The surface that this minibinder covered on the ferritin-like metal-binding protein YciE was built mostly from helices, bordered by a connecting loop and the N-terminal tail. It mixed hydrophobic side chains with small alanine, glycine and serine residues and several larger polar groups.

Target sequence: MSQLNLETPEDLLRFQLRTAMTMEEDSLAALGELSEAAQSPDIKKLFRHHADETKEQIENLKKVFQLLEVPESTAASPSTKGISKQAESLIARSAPALRDQVTLSAALGNEHYEMAAYEGLILPVTAMGATEALKLLEANREQEVHTSEELSTRLKELVG

Starting binder, 85 residues: SSGRIMTKAEYVEEFDQIFERMKDVIENDGDTTLADILLNTLFLIPDLFYYDHGDDPDVEDILDYFMDKVFQLMALLTDLVYFRR

Backbone model:
Amino acid sequence: MSQLNLETPEDLLRFQLRTAMTMEEDSLAALGELSEAAQSPDIKKLFRHHADETKEQIENLKKVFQLLEVPESTAASPSTKGISKQAESLIARSAPALRDQVTLSAALGNEHYEMAAYEGLILPVTAMGATEALKLLEANREQEVHTSEELSTRLKELVG
Amino acid sequence: SSGRIMTKAEYVEEFDQIFERMKDVIENDGDTTLADILLNTLFLIPDLFYYDHGDDPDVEDILDYFMDKVFQLMALLTDLVYFRR
């Protein structure tokens, strides 16, 4: 295991940028699996649309690396892996009739993880005055907020 | 500030403190900005723990503990924010 030395707030920011990259790559893969598991065509379409948005978010993160003069990379994240493992397990244990509800719930939990992760990046980037990087991070967070609202609305329709 | 590597026990203790604070904030209509910061910290701890102690034989048990607790909070947050308001 390579050693990680976080001595400054900037070190922490760079580490969290790398785990955010892992987060979005894992999210993109998970959205494909969620779309396959979901039963309703409109819910499959919702996951495919968000996968396209996630690709855009990855491109925005690459621009943030460039703007902050940080070499683009990823970092291993048990947190993102744990979210994916739980979603896979729950789907596998669920009858097809429950899969729309289960996939929407899993996606909504993941959106909350992503919104918190972006808040963790936005605060230090704001303090740095890195206005262009901030704009890209805020755009990504706003997409996640909108997705969470779509997911919760659809979940309420299913269970209500 | 110079970095000291936290022990496994210190990581668990820190996680448990943040978990209890987050739970209190959710249940008592606390500051939503604070809730986001605490949630980000709860996701950061397993990642940092992995870099410091990832070669230890009990690493998967401790990561499972962290993630089970996080999933409890995420379920509570989903219920309170989207279904019980």

All structures and outcomes were computed rather than measured, with effects on binding predicted from modelled interfaces.

Helices 2 and 3 of the binder formed the starting interface. On helix 2, Phe43 rested against target Ser79, Ile83 and Tyr113, Asp47 hydrogen-bonded to target Ser77 and Ser79, and Leu44, Leu48 and Tyr51 gathered around target Phe15. Helix 3 reached from target Pro78 to Lys156. Each mutant was made from, and compared with, the best design so far, called the working design.

The first mutant, D36Y with L77R, was a better predicted binder. On helix 2, Asp36 had formed a salt bridge with target Arg141. Tyrosine exchanged this for a hydrogen bond to target His112 and packing against Met115, Ala116 and Glu119. On helix 3, Arg77 only grazed target His112, against which the leucine had packed, and the backbone of binder Tyr82 lost its hydrogen bond to target Lys156. The broad footprint of the new ring was a plausible source of the gain, although neither substitution was tested alone. Both entered the working design.

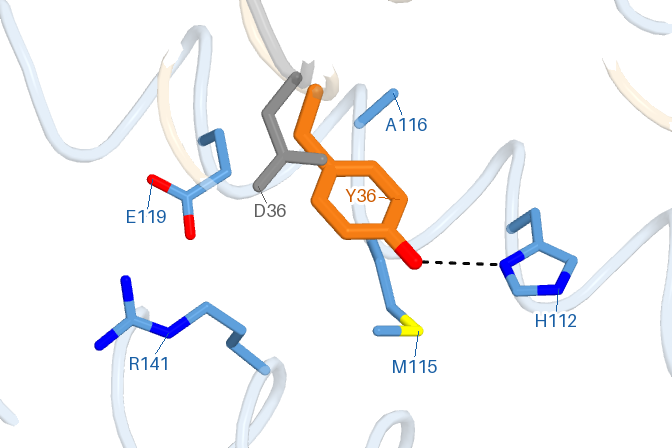
D36Y, with the old side chain in gray, the new one in orange, and target His112, Met115, Ala116, Glu119 and Arg141 in blue. The close-ups each come from a single predicted structure, whose polar contacts are dashed; a bond that most other predictions lack is treated as absent in the text.

The combination of Y36Q and F83Q ranked worse. Binder Gln36 still touched target Met115 and Glu119, but lacked the hydrogen bond to His112 and the packing against Ala116. Position 83, on helix 3, had no persistent target contact with either side chain, while binder Met74 lost contact with target Ile83. A flexible amide probably covered the surface less well than a ring, but a cost from F83Q could not be excluded. The pair was discarded.

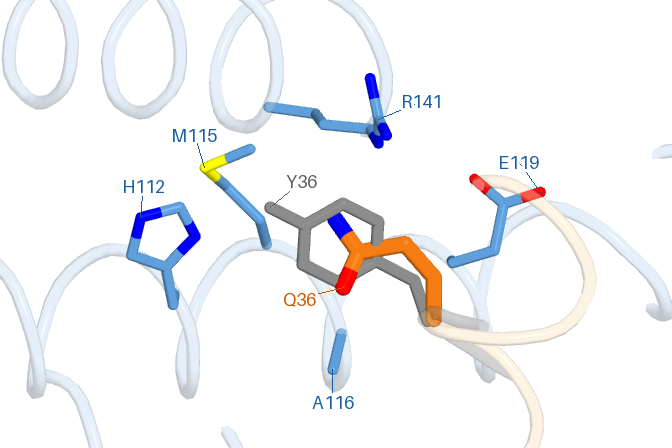
Y36Q beside target His112, Met115, Ala116 and Glu119.

Y51M, on helix 2, was predicted to be tolerated, ranking about level with the working design. The tyrosine had packed against target Leu4 and Phe15 and hydrogen-bonded to the backbone of Ala76. Methionine gave up that bond but stayed against target Phe15 and reached Asn5 and Leu6, so new packing may have offset the loss. The working design kept Tyr51.

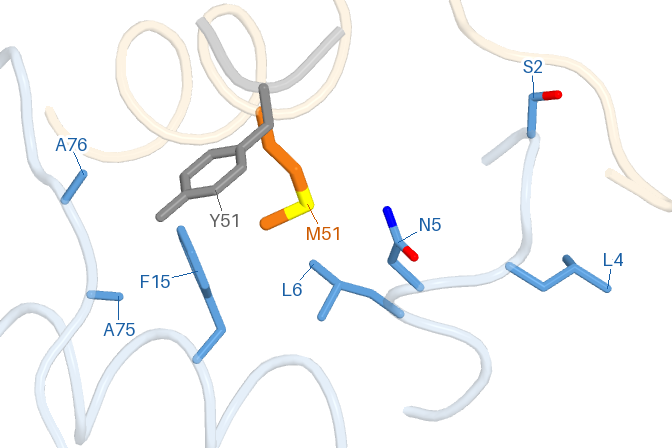
Y51M among target Leu4, Asn5, Leu6, Phe15 and Ala76.

For Y36L with F71H, the predicted effect was negative. Binder Leu36 preserved the packing against target Met115, Ala116 and Glu119, but its side chain could not hydrogen-bond to His112. On helix 3, His71 retained the phenylalanine's contacts with target Ile83 and Gln86 and added a hydrogen bond to the latter. Either the missing bond at position 36 or a more polar ring beside the target isoleucine could have been responsible. Neither substitution was kept.

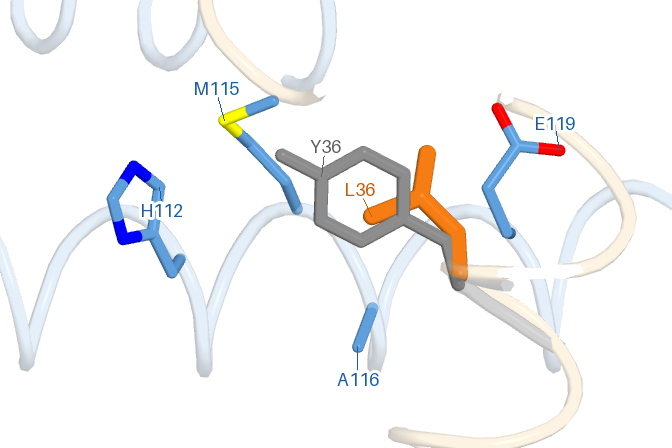
Y36L with target His112, Met115, Ala116 and Glu119.

The single substitution N40Q gave a far poorer predicted binder and was dropped. Asn40, on helix 2, had hydrogen-bonded to target Gln16 and packed against Ala116. Glutamine, longer by one methylene group, touched target Ala116 and Gly120 but lost the bond. Binder Leu44 and Met74 also parted from target Gln16 and Ile83, respectively, although binder Tyr51 and Phe71 gained contacts. These scattered changes suggested that the longer side chain disturbed the seating of the helices.

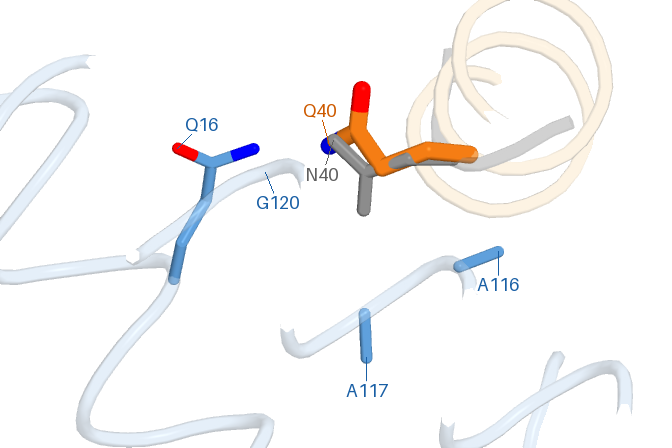
N40Q near target Gln16, Ala116, Ala117 and Gly120.

The mutant carrying L39N and L63W was far less likely to bind, by the model. Leu39 on helix 2 had lain against target His112 and Ala116, and Leu63 on helix 3 against target Pro78. The mutant could not be placed reliably on the target, so its contacts offered no explanation. Lost hydrophobic surface at position 39 and excess bulk at 63 were both possible, and the two leucines stayed.

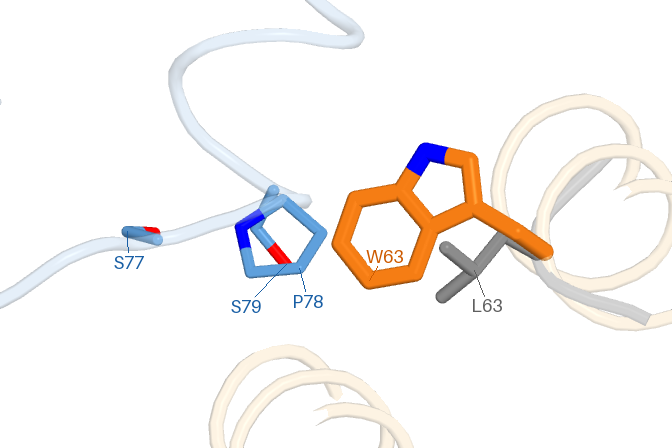
L63W near target Ser77, Pro78 and Ser79, with the mutant superimposed on the working design's pose.

D79E, on helix 3, was predicted to be advantageous. Neither the aspartate nor the longer glutamate made a lasting contact with the target. Nearby, however, binder Met74 gained packing against target His112, binder Phe83 met target Leu155, and the backbone of binder Tyr82 recovered its hydrogen bond to target Lys156. Glutamate favors helices more than aspartate does, so it may have acted indirectly by steadying this end of the helix. D79E joined the working design.

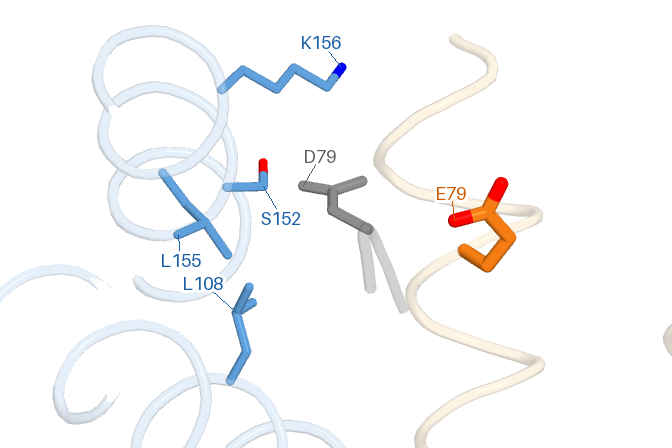
D79E with target Leu108, Ser152, Leu155 and Lys156.

Together, L39S and Y51I ranked far worse and were not retained. On helix 2, the small Ser39 only brushed target Ala116, whereas leucine had covered both it and His112. Binder Ile51 still met target Leu4 and Phe15 but lost the packing and hydrogen bond at Ala76. Between the two sites, binder Phe43 left target Ser79 and Ile83 and picked up Ala116. Since Y51M had lost the same hydrogen bond without evident cost, the loss of Leu39 or the branched shape of isoleucine seemed the likelier cause.

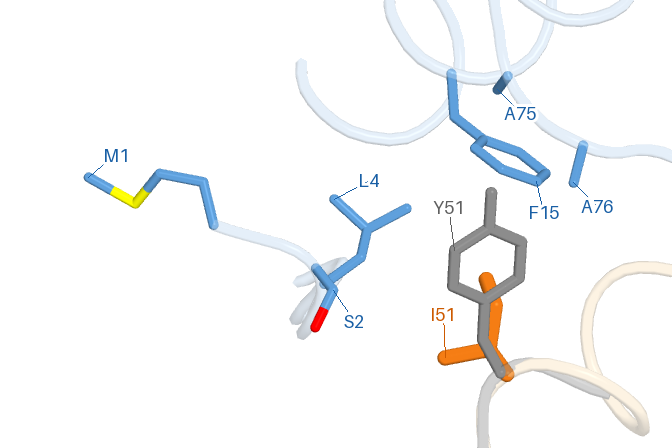
Y51I beside target Met1, Leu4, Phe15 and Ala76.

F43H with M74L was predicted to be severely damaging. On helix 2, His43 kept the hydrogen bond from its backbone to target Ser79 and the contact with Tyr113, but no longer packed against Ser79 or Ile83. On helix 3, Leu74 touched only target Gly109, whereas methionine had also reached Ile83 and His112. Hydrogen bonds from binder Asn40, Thr78 and Tyr82 disappeared too. The smaller, polar ring and the shorter, branched chain probably left target Ile83 poorly covered, and both were set aside.

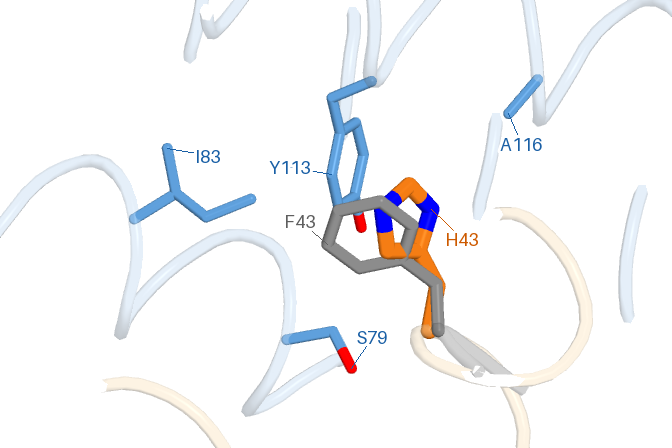
F43H among target Ser79, Ile83, Tyr113 and Ala116.

The predicted effect of D61E was about neutral. This helix 3 position made no sustained target contact with either acid, and the charge was conserved. The working design retained Asp61.

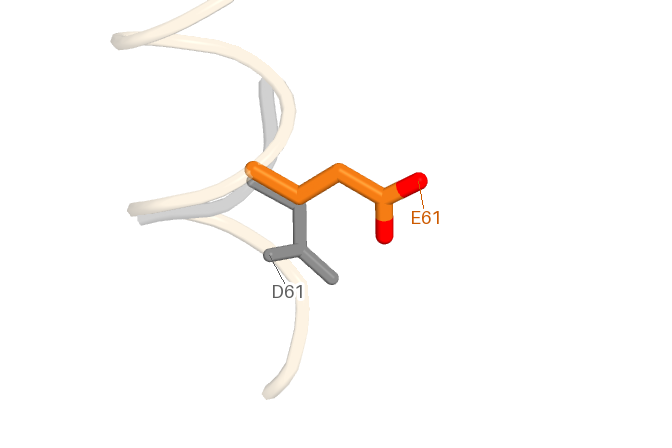
D61E, with no target residue close enough to be drawn.

Pairing Y36Q with R77F produced a far poorer predicted binder. Binder Gln36 hydrogen-bonded to the backbone of target His112 and touched Ala116, but lacked the tyrosine's packing against His112, Met115 and Glu119. Binder Phe77 lay against target His112, as Arg77 by then did, while binder Leu39 and Met74 lost contact with that histidine. The result again pointed to the value of a ring at position 36, without isolating it. The working design was unchanged.

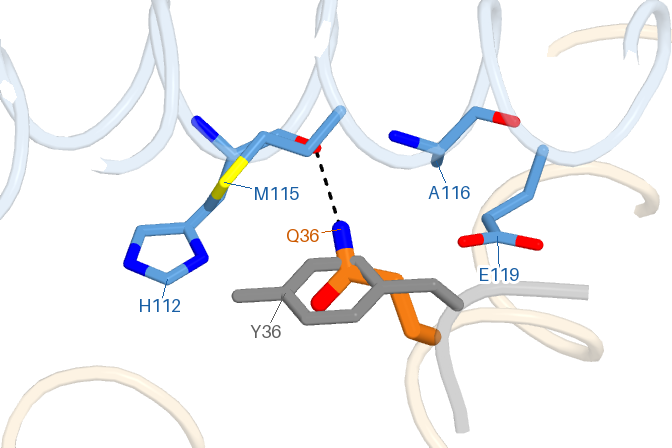
Y36Q with target His112, Met115, Ala116 and Glu119.

N40E had a strongly negative predicted effect. The glutamate on helix 2 kept the asparagine's hydrogen bond to target Gln16 and its packing against Ala116 and Gly120. Elsewhere, binder Leu44 lost target Gln16, and binder Met74 and Thr78 lost interactions with target His112. Because neutral glutamine had also fared badly, extra length was the simplest shared explanation, perhaps compounded here by partial burial of a charge. Asn40 remained.

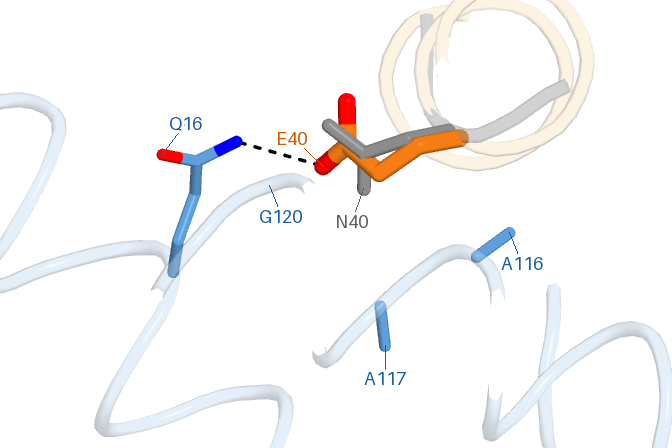
N40E near target Gln16, Ala116, Ala117 and Gly120.

With L48N, the design was much less likely to bind, by the model. Leu48 on helix 2 had packed against target Phe15, whereas asparagine made only glancing contact with target Leu6. The two side chains are similar in size, so the penalty probably came from placing a polar amide in a hydrophobic patch. The leucine was kept.

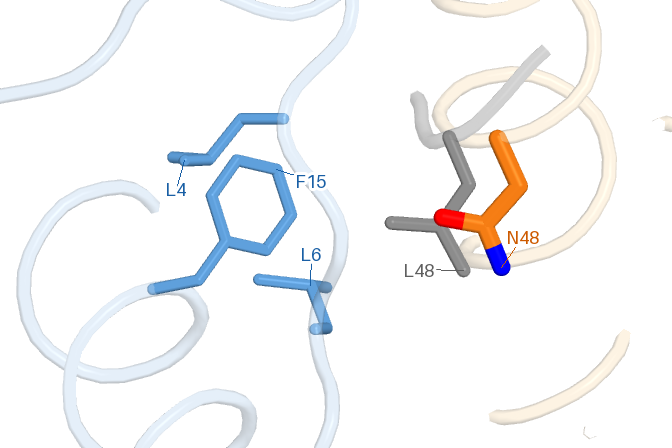
L48N beside target Leu4, Leu6 and Phe15.

The I5L and F71W mutant ranked about the same as the working design. In a binder loop, Ile5 had scarcely reached target Gln3, and leucine made no regular contact. On helix 3, Trp71 kept the contacts with target Ile83 and Gln86 and extended to Ala106 and Gly109. There appeared to be room for a larger ring, but the added contact brought no net predicted gain, and the pair was not adopted.

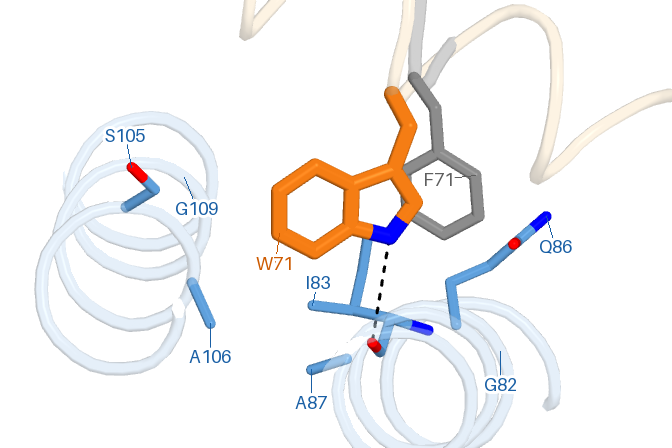
F71W among target Ile83, Gln86, Ala106 and Gly109.

P46Y with G54D gave a better predicted binder. Pro46 on helix 2 had only skimmed target Pro78 and Ser79, whereas tyrosine packed against both. In the following loop, Asp54 hydrogen-bonded to the backbone of target Met1, where glycine had had no steady partner. Binder Ile37, Met67 and Met74 gained interactions, although binder Asn40 and Phe43 lost their hydrogen bonds and Leu44 parted from target Gln16. New packing, removal of a helical proline and anchoring of the target's tail could each have contributed. Both substitutions were carried forward.

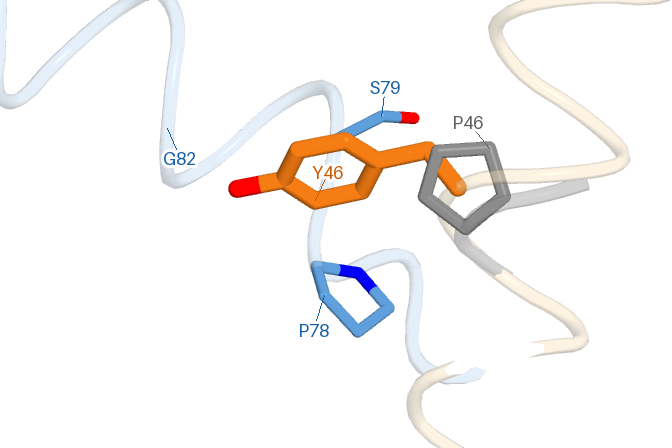
P46Y beside target Pro78, Ser79 and Gly82.

The best design overall thus carried D36Y, P46Y, G54D, L77R and D79E. It was a far better predicted binder than the starting design, and its interface was modelled with confidence.

Final sequence: SSGRIMTKAEYVEEFDQIFERMKDVIENDGDTTLAYILLNTLFLIYDLFYYDHDDDPDVEDILDYFMDKVFQLMALRTELVYFRR

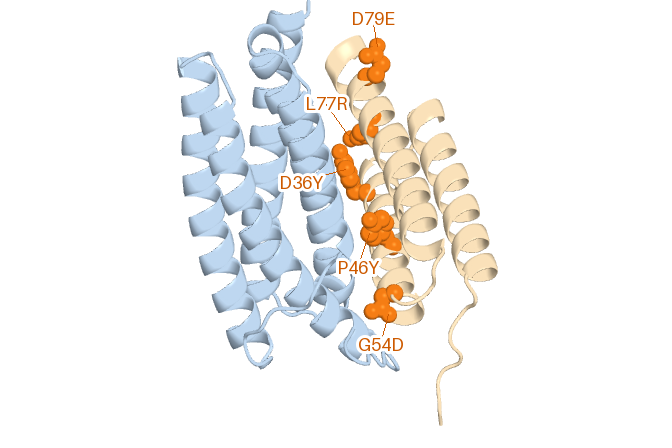
The final complex, with the target in pale blue, the binder in pale orange and the side chains that differ from the start as orange spheres.

For this target, the predictions favored hydrophobic and aromatic coverage along binder helix 2: Tyr36 and Leu39 over target His112 and Ala116, Phe43 against target Ile83 and Tyr113, and Leu44, Leu48 and tyrosine or methionine at 51 in the patch around target Phe15. Binder Asp47, never varied, supplied hydrogen bonds to the target serines, and position 40 was best served by the compact asparagine. On helix 3, the predictions favored phenylalanine or tryptophan at 71, methionine at 74 and glutamate at 79. Arg77 was favored alongside Tyr36, and Tyr46 alongside Asp54, with the individual shares unresolved. The clearest changes to avoid were a longer side chain at 40 and a polar one at 48; paired substitutions also argued against removing the ring at 36 or making 39 and 43 smaller and more polar.